# A nanobody against a DUF7716 domain-containing protein

The binding site is hard to match because it mixes two characters: greasy and aromatic side chains sit among many acidic ones. A binder must bury the first group while giving the second positive charge or hydrogen bonds. The target is a DUF7716 domain-containing protein from Streptomyces, and the binder is a nanobody. All structures and binding changes here are computed by a model; none is measured.

Target sequence: MTLESVLRSINEIDDELIIYVPQAGHLSLASNVELLSLASVENVDPNLRYLLEVQLAKDVIETWSEWRNGTVPTVEEMFAAISYYAEWDSYIPVES

Starting binder sequence: EVQLVESGGGLVQAGGSLRLSCVASGIIRRGRPMAWYRQPPGNERDWVATITRYFTEYADSVKGRFTVSRDNAKNTLYLQMNSLEPEDTATYYCWDVISRIWGQGTLVTVSS

Predicted structure:
């Protein structure tokens, strides 16, 4: 599955899963994603890296919307928000 | 760079309790996913528990007896182990999900 498909359906995905993405290369909406349980984190393919927990990704998307008066993000805006949080450990700021 | 040091292991009688600690050094964000594993003598590592910002999940064999907690101010992960049995004898490791770094381990021996 792609990161795009995960983001579009994220509210239907089990909160307890963790999102893994390719270690190498540049992260994009086309990137292949693995969703892994809390019990299986040790055996992750070394070519994958942790991105965010599913529940955290949902929180990031919800916070993006709340800071923007309930605006529904596009998948590109979801991607930017998720990528920013994964890199900076903080929510992507509202641009003035 | 994350480094992990476990402590609190020792010899305990069956039915007893121990609390293990895992001190993390380096920059640790609040709620960073961490796990406890154990390796019984002569066996492979077994998953014990994982803690995230939102959830804690336990292996069936330890549910109700073991509790994971953390103190973010001290960068410390805890494993409270109650009602210990000889089959809990193992070296216990903490593990950082993001960096995939193991601690050195702390030995727990439960005698009958």
């Amino acid at each position: 599955m792609t990161l795009e498909s995960v983001l579009r359906s994220i509210n239907e995905i089990d909160d307890e899963l963790i999102i893994y993405v390719p270690q190498a290369g540049h992260l994009s909406l086309a990137s292949n994603v693995e969703l892994l349980s809390l019990a299986s984190v040790e055996n992750v393919d070394p070519n994958l890296r942790y991105l965010l927990e599913v529940q955290l990704a949902k929180d990031v998307i919800e916070t993006w919307s709340e800071w923007r008066n309930g605006t529904v993000p596009t998948v590109e805006e979801m991607f930017a928000a998720i990528s920013y949080y994964a890199e900076w450990d903080s929510y992507i700021p509202v641009e003035s | 760079e994350v480094q992990l040091v476990e402590s609190g292991g020792g010899l305990v009688q069956a039915g007893g309790s121990l609390r293990l600690s895992c001190v993390a050094s380096g920059i640790i964000r609040r709620g960073r996913p961490m796990a406890w594993y154990r390796q019984p003598p002569g066996n492979e590592r077994d998953w014990v528990a994982t803690i995230t910002r939102y959830f804690t999940e336990y292996a069936d064999s330890v549910k109700g007896r073991f509790t994971v907690s953390r103190d973010n101010a001290k960068n410390t992960l805890y494993l409270q182990m109650n009602s210990l049995e000889p089959e809990d004898t193992a070296t216990y490791y903490c593990w950082d999900v993001i960096s995939r770094i193991w601690g050195q381990g702390t030995l727990v021996t439960v005698s009958s």

Numbering runs straight along each chain as shown, not by an antibody scheme. The starting design is the first incumbent. Each mutant is compared with the incumbent of the moment, and its mutations are kept only if it takes over that role.

## 1. R29L and R100Y

In the binder's CDR1, Arg29 packs on target Asp89 and forms a salt bridge with it. In CDR3, Arg100 packs on Val44 and hydrogen-bonds to the backbone of Asp45 and Leu48. Compared with the incumbent, R29L with R100Y is predicted to produce much looser binding, so the incumbent stays. Leu29 has no steady target contact, and Tyr100 keeps only Val44. The likely reason is lost polar contacts: leucine cannot replace arginine's charge beside an aspartate.

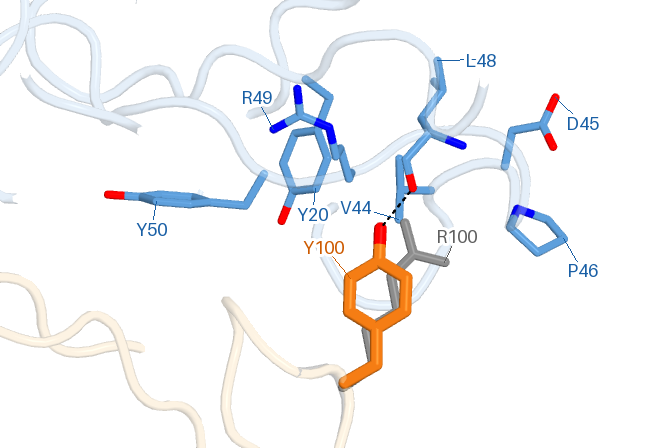
R100Y in the binder, near target residues Val44, Asp45 and Leu48; old side chain gray, new one orange, target residues blue. The close-ups each come from a single predicted structure, whose polar contacts are dashed; the text follows the consensus of the predictions, so the two can differ.

## 2. Y54S and I98V

Tyr54, in CDR2, packs on target Gln55 and Leu56 and hydrogen-bonds to Asp59. Ile98, in CDR3, packs on Tyr50. Scored against the incumbent, Y54S with I98V comes out far worse in the prediction and is dropped. The model places neither new side chain with confidence, so the contacts explain little. Serine is much smaller than tyrosine and has no ring to cover Leu56, which may contribute.

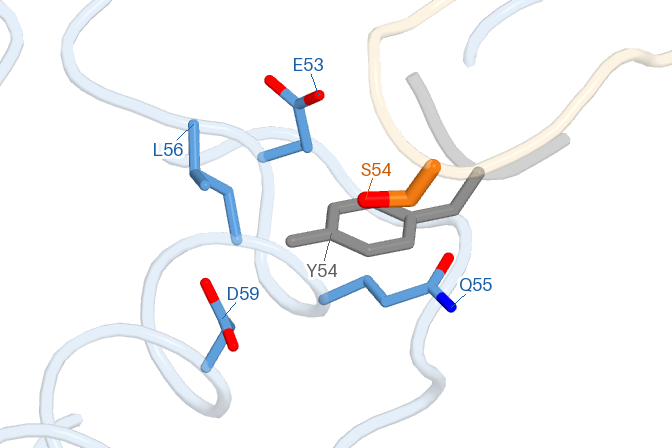
Y54S in the binder, near target residues Gln55, Leu56 and Asp59.

## 3. Y54T and V97L

Tyr54 is replaced again, this time by threonine, alongside Val97 of CDR3, which packs on target Val41. Relative to the incumbent, Y54T with V97L seems to disfavor complex formation in the model, and the incumbent stays. Thr54 still packs on Gln55 and Leu56 but loses the hydrogen bond to Asp59. Leu97 adds Tyr50 to its contacts, and Arg53 gains a salt bridge with Asp89, while Tyr37 and Thr50 lose hydrogen bonds to the target backbone. Fewer hydrogen bonds plausibly outweigh the added packing.

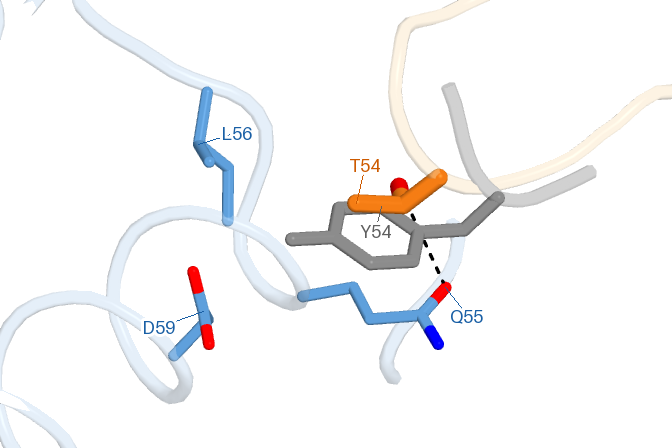
Y54T in the binder, near target residues Gln55, Leu56 and Asp59.

## 4. R29H, F55L and R100F

Arg29 and Arg100 have the contacts described in the first mutant. Phe55, in CDR2, packs on target Asp15, Glu16 and Gln55. With R29H, F55L and R100F present, predicted binding appears strongly diminished, and the mutant is discarded. None of the three new side chains is placed confidently, so the cause cannot be read from contacts. Phenylalanine at 100 does, however, lack any group to hydrogen-bond with the target backbone.

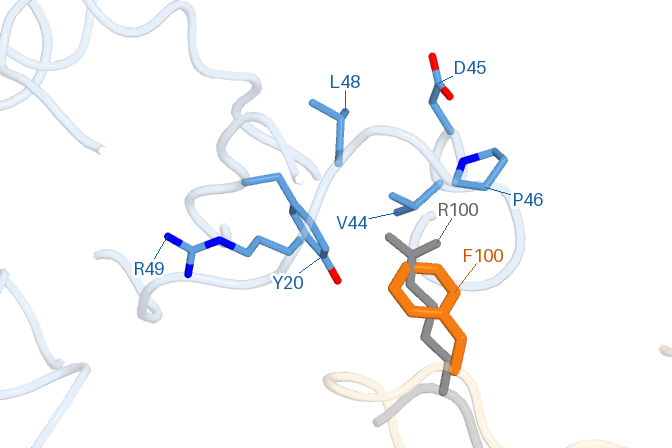
R100F in the binder, near target residues Val44, Asp45 and Leu48.

## 5. R30S, F55H and E57K

Arg30 has no steady target contact. Phe55 packs on Asp15, Glu16 and Gln55. Glu57, in CDR2, packs on Leu38 but sits close to target Glu16, which has the same charge. After R30S, F55H and E57K, the modelled interface is plausibly more stable than before, and this mutant becomes the incumbent. His55 keeps all three contacts of Phe55, Ser30 still touches nothing steadily, and Lys57 forms a salt bridge with Glu16 while still packing on Leu38. Turning a repulsion into an attraction is the likeliest gain, though the mutations are not tested apart.

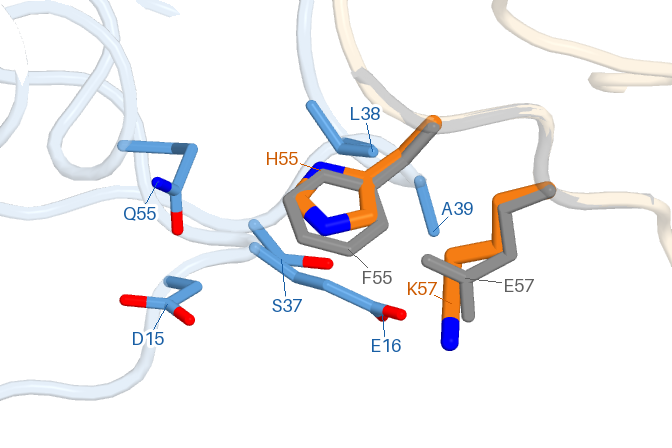
F55H and E57K in the binder, near target residues Asp15, Glu16, Leu38 and Gln55.

## 6. P33I, Y54F and R100S

Pro33, in CDR1, packs on target Tyr50 and Glu53. Tyr54 and Arg100 keep their earlier roles. Compared with the incumbent, P33I, Y54F and R100S together are predicted to produce much looser binding, and the incumbent stays. Ile33 holds the same contacts as proline. Phe54 still packs on Gln55 and Leu56 but cannot hydrogen-bond to Asp59, and Ser100 has no steady contact. Lost polar contacts at 54 and 100 probably matter, in shares that cannot be separated.

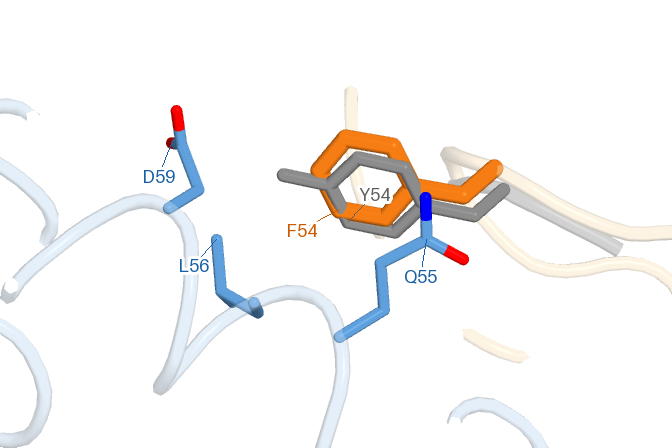
Y54F in the binder, near target residues Gln55, Leu56 and Asp59.

## 7. I28T, G31F and T56I

These positions lie at the margin of the interface. Ile28 and Thr56 have no steady target contact, and Gly31 only grazes Glu53. Scored against the incumbent, I28T, G31F and T56I come out better in the prediction, and the mutant becomes the incumbent. Thr28 lightly touches Asp89, while Phe31 and Ile56 make no steady contact. Elsewhere, the backbone of Ser30 now hydrogen-bonds to Asp89, Tyr37 packs on Val41, and Arg100 adds a hydrogen bond to the backbone of Val44. The new side chains themselves do not explain the gain.

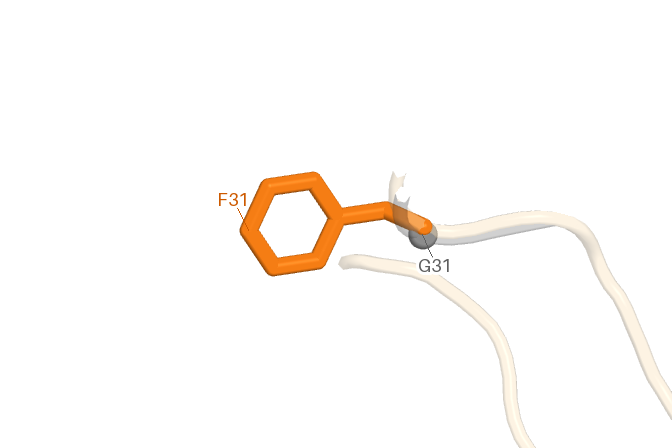
G31F in the binder, with no target residue close enough to be drawn.

## 8. T52V, H55K and W95G

Thr52, in CDR2, packs on target Leu38 and Glu53. His55 packs on Asp15, Glu16 and Gln55. Trp95, in CDR3, packs on Val41 and Glu42. Relative to the incumbent, this trio seems to strongly disfavor complex formation in the model, and it is rejected. Val52 keeps its contacts, Lys55 loses Gln55, and Gly95 touches nothing steadily. Glycine has no side chain to cover Val41, which is a plausible main loss.

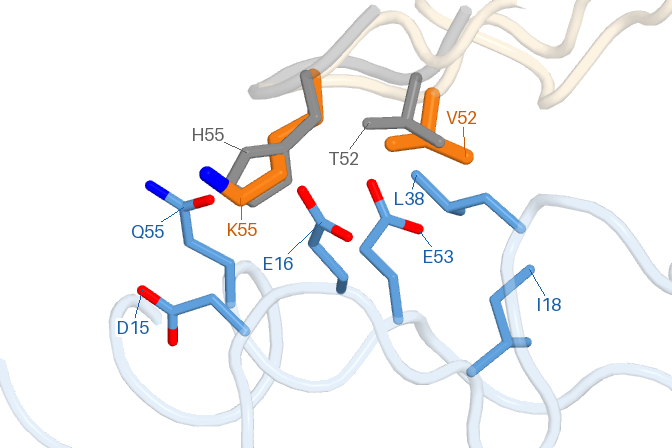
T52V and H55K in the binder, near target residues Asp15, Glu16, Leu38 and Glu53.

## 9. S30T, T50P and R53Y

The backbone of Ser30 hydrogen-bonds to target Asp89. Thr50, in CDR2, packs on Leu38 and hydrogen-bonds to its backbone, and Arg53 hydrogen-bonds to Tyr85. With S30T, T50P and R53Y present, predicted binding appears greatly diminished, and the incumbent stays. Thr30 adds a side-chain hydrogen bond to Asp89. Pro50 keeps only the packing, and Tyr53 gives up Tyr85 for Leu56 and a backbone hydrogen bond to Glu53. Proline's side chain cannot hydrogen-bond, which may be part of the cost.

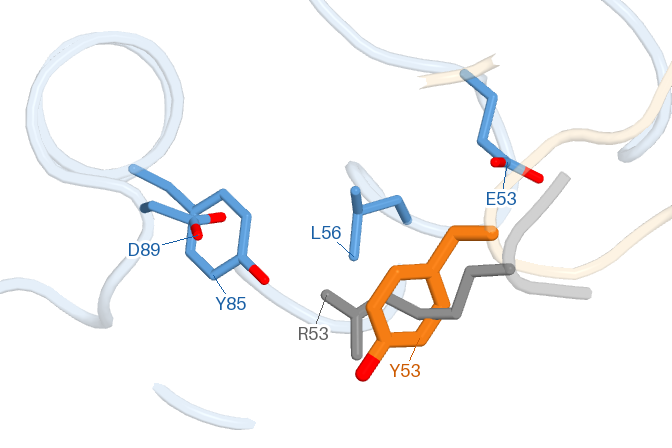
R53Y in the binder, near target residues Glu53, Leu56 and Tyr85.

## 10. T52S, H55F and V97I

Thr52 packs on Leu38 and Glu53, His55 on Asp15, Glu16 and Gln55, and Val97 on Val41 and Tyr50. After T52S, H55F and V97I, the modelled interface is plausibly less stable than before, and the mutant is not kept. Ser52 makes only slight contact with its former partners. Phe55 adds Leu38, and Ile97 exchanges Tyr50 for Ile18. Tyr37 loses its contact with Val41 and its hydrogen bond to the backbone of Glu42. Serine's smaller size may weaken the packing at 52.

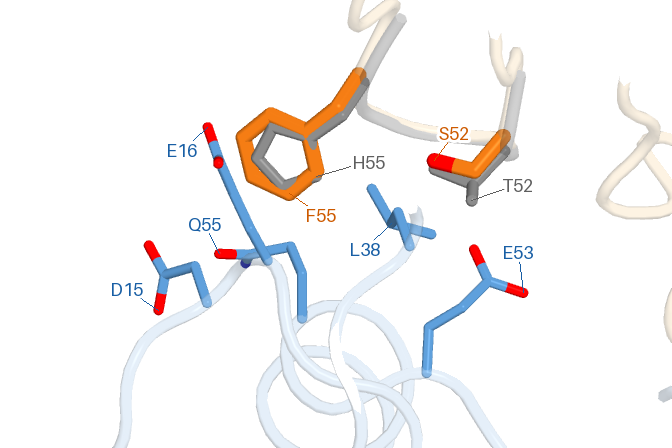
T52S and H55F in the binder, near target residues Glu16, Leu38, Glu53 and Gln55.

## 11. T52N, R53T and R100H

Thr52 packs on Leu38 and Glu53, and Arg53 hydrogen-bonds to Tyr85. Arg100 packs on Val44 and hydrogen-bonds to the backbone of Val44, Asp45 and Leu48. Compared with the incumbent, T52N, R53T and R100H are predicted to give much looser binding, and the incumbent stays. Asn52 keeps only Glu53, Thr53 hydrogen-bonds to Glu53 instead of Tyr85, and His100 lightly brushes Tyr20 and Val44. The missing backbone hydrogen bonds at 100 are a likely contributor.

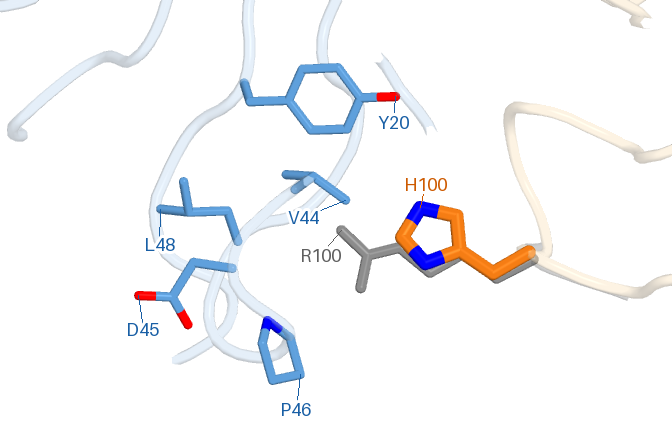
R100H in the binder, near target residues Tyr20, Val44, Asp45 and Leu48.

## 12. H55Y and R100W

His55 packs on Asp15, Glu16 and Gln55, while Arg100 has the contacts just described. Scored against the incumbent, H55Y with R100W is far worse in the prediction and is dropped. Tyr55 reaches Glu16 and Leu38 only. Trp100 packs broadly, on Val44, Pro46 and Leu48, but makes no hydrogen bond, and Tyr54 loses its own to Asp59. Added aromatic surface apparently does not make up for the lost polar contacts.

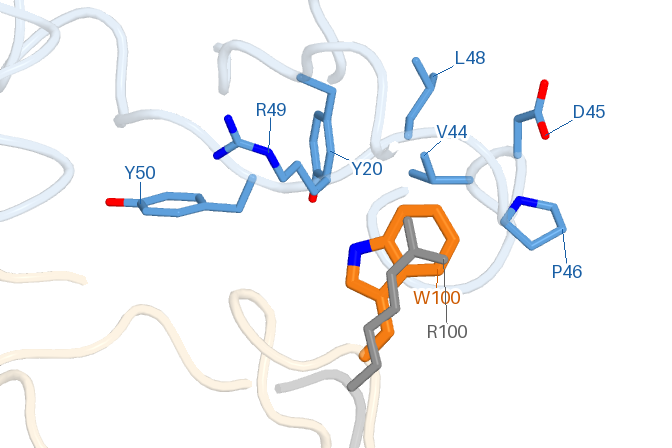
R100W in the binder, near target residues Val44, Pro46 and Leu48.

## 13. R53I, Y54H and I98L

Arg53 hydrogen-bonds to Tyr85, Tyr54 packs on Gln55 and Leu56 and hydrogen-bonds to Asp59, and Ile98 packs on Tyr50. Relative to the incumbent, R53I, Y54H and I98L seem to strongly disfavor complex formation in the model, and the incumbent stays. Ile53 packs on Leu56, His54 keeps Gln55 and Asp59 but loses Leu56, and Leu98 still packs on Tyr50. Isoleucine cannot hydrogen-bond to Tyr85, one plausible cause among several.

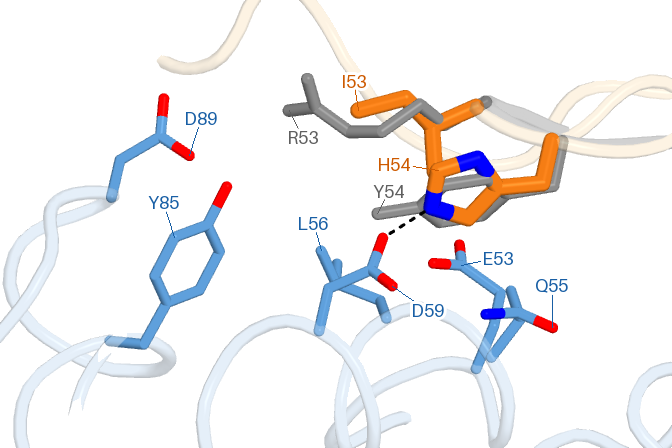
R53I and Y54H in the binder, near target residues Leu56, Asp59 and Tyr85.

## 14. R32P and W95Y

Arg32, in CDR1, has no steady target contact, and Trp95 packs on Val41 and Glu42. With R32P and W95Y present, predicted binding appears enhanced, and the mutant becomes the incumbent. Pro32 still touches nothing steadily. Tyr95 keeps both packing partners and adds a hydrogen bond to the backbone of Val41, while Val97 loses Tyr50. The added hydrogen bond is a reasonable explanation, but a contribution from R32P cannot be excluded.

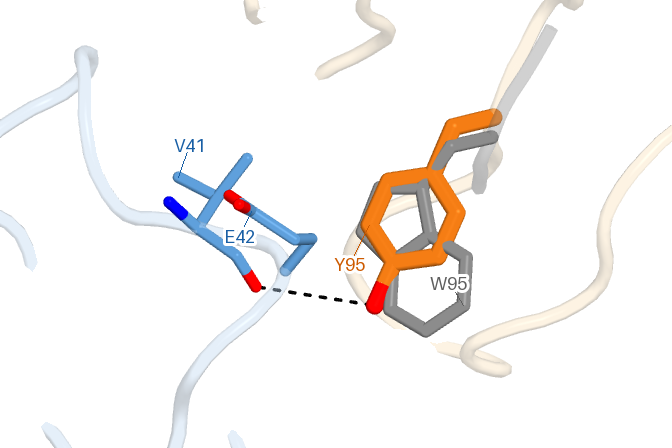
W95Y in the binder, near target residues Val41 and Glu42.

## 15. T50I, K57R and I98K

Thr50 packs on Leu38 and hydrogen-bonds to its backbone. Lys57 pairs with Glu16 and packs on Leu38, and Ile98 packs on Tyr50. After T50I, K57R and I98K, the modelled interface is plausibly less stable than before, and the incumbent stays. Ile50 packs on Leu38 and Val41 without the hydrogen bond, Arg57 keeps the salt bridge but not Leu38, and Lys98 still packs on Tyr50. Tyr95 also loses its hydrogen bond. Isoleucine's inability to hydrogen-bond probably contributes.

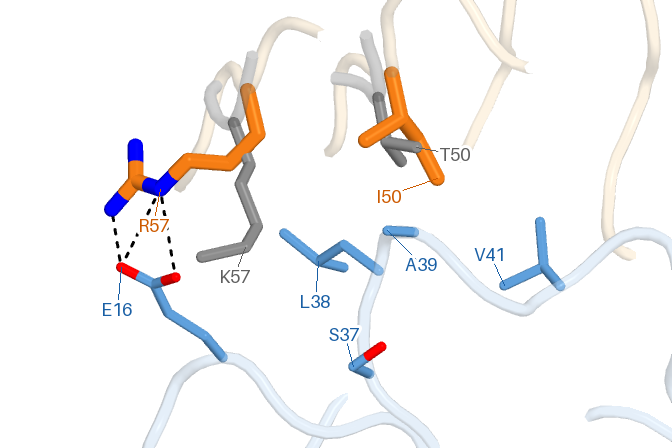
T50I and K57R in the binder, near target residues Glu16, Leu38 and Val41.

## 16. F31D, Y95W and S99N

Phe31 only grazes Glu53, Ser99 has no steady target contact, and Tyr95 packs on Val41 and Glu42 and hydrogen-bonds to the backbone of Val41. Compared with the incumbent, F31D, Y95W and S99N are predicted to produce equivalent binding, so the incumbent is retained. Asp31 and Asn99 behave like the residues they replace, and Trp95 makes the same contacts as tyrosine, hydrogen bond included. Unchanged contacts fit an unchanged prediction.

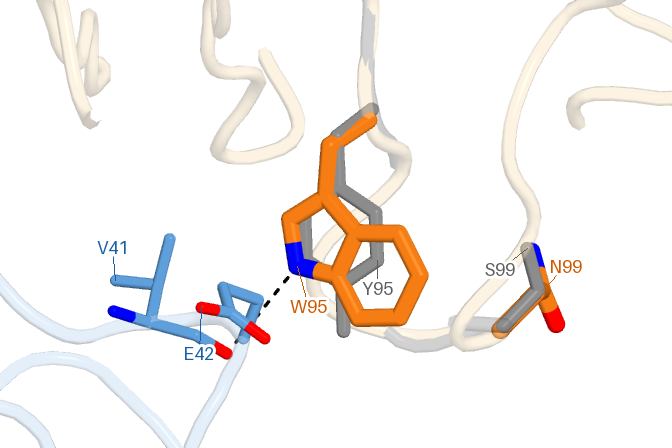
Y95W and S99N in the binder, near target residues Val41 and Glu42.

## The best design

The overall best is the mutant that introduces R32P and W95Y, which also carries R30S, F55H, E57K, I28T, G31F and T56I. It is predicted to bind far better than the starting design.

Best binder sequence: EVQLVESGGGLVQAGGSLRLSCVASGITRSFPPMAWYRQPPGNERDWVATITRYHIKYADSVKGRFTVSRDNAKNTLYLQMNSLEPEDTATYYCYDVISRIWGQGTLVTVSS

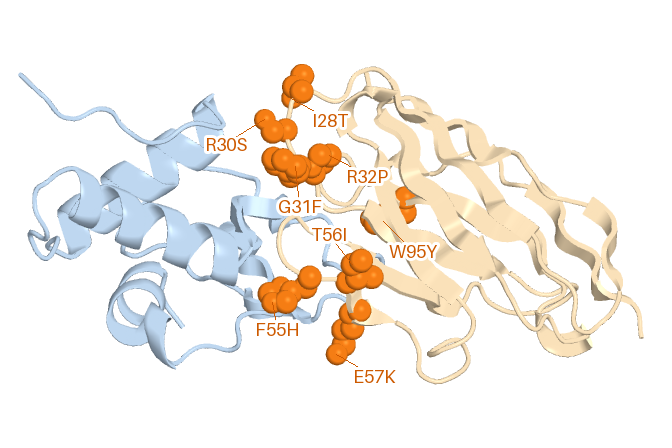
The whole final complex, target pale blue and binder pale orange, with the side chains that differ from the start as orange spheres.

## What this target wants from a binder

The predictions favor keeping arginine at 100, where it hydrogen-bonds to the target backbone around Asp45 and Leu48. Tyrosine, phenylalanine, serine, histidine and tryptophan all appear there in much weaker mutants, though always with other mutations. Arg29, beside Asp89, and Arg53, at Tyr85, also look worth keeping, with the same caveat.

Position 54 seems to want tyrosine, which combines a ring over Gln55 and Leu56 with a hydrogen bond to Asp59; no replacement tried keeps all of this. Position 95 suits a large aromatic, either tyrosine or tryptophan, against Val41 and Glu42, and glycine looks like a poor choice. Threonine at 50 pairs packing on Leu38 with a hydrogen bond that proline and isoleucine lose.

Near Glu16, the predictions favor a positive charge at 57 and argue against an acidic one. Histidine at 55 is part of the best design, but its own effect is never isolated. The general advice is to avoid trading hydrogen bonds for extra greasy surface, and to treat gains at the margins, such as those at 28, 31 and 56, as real in the model but unexplained by direct contacts.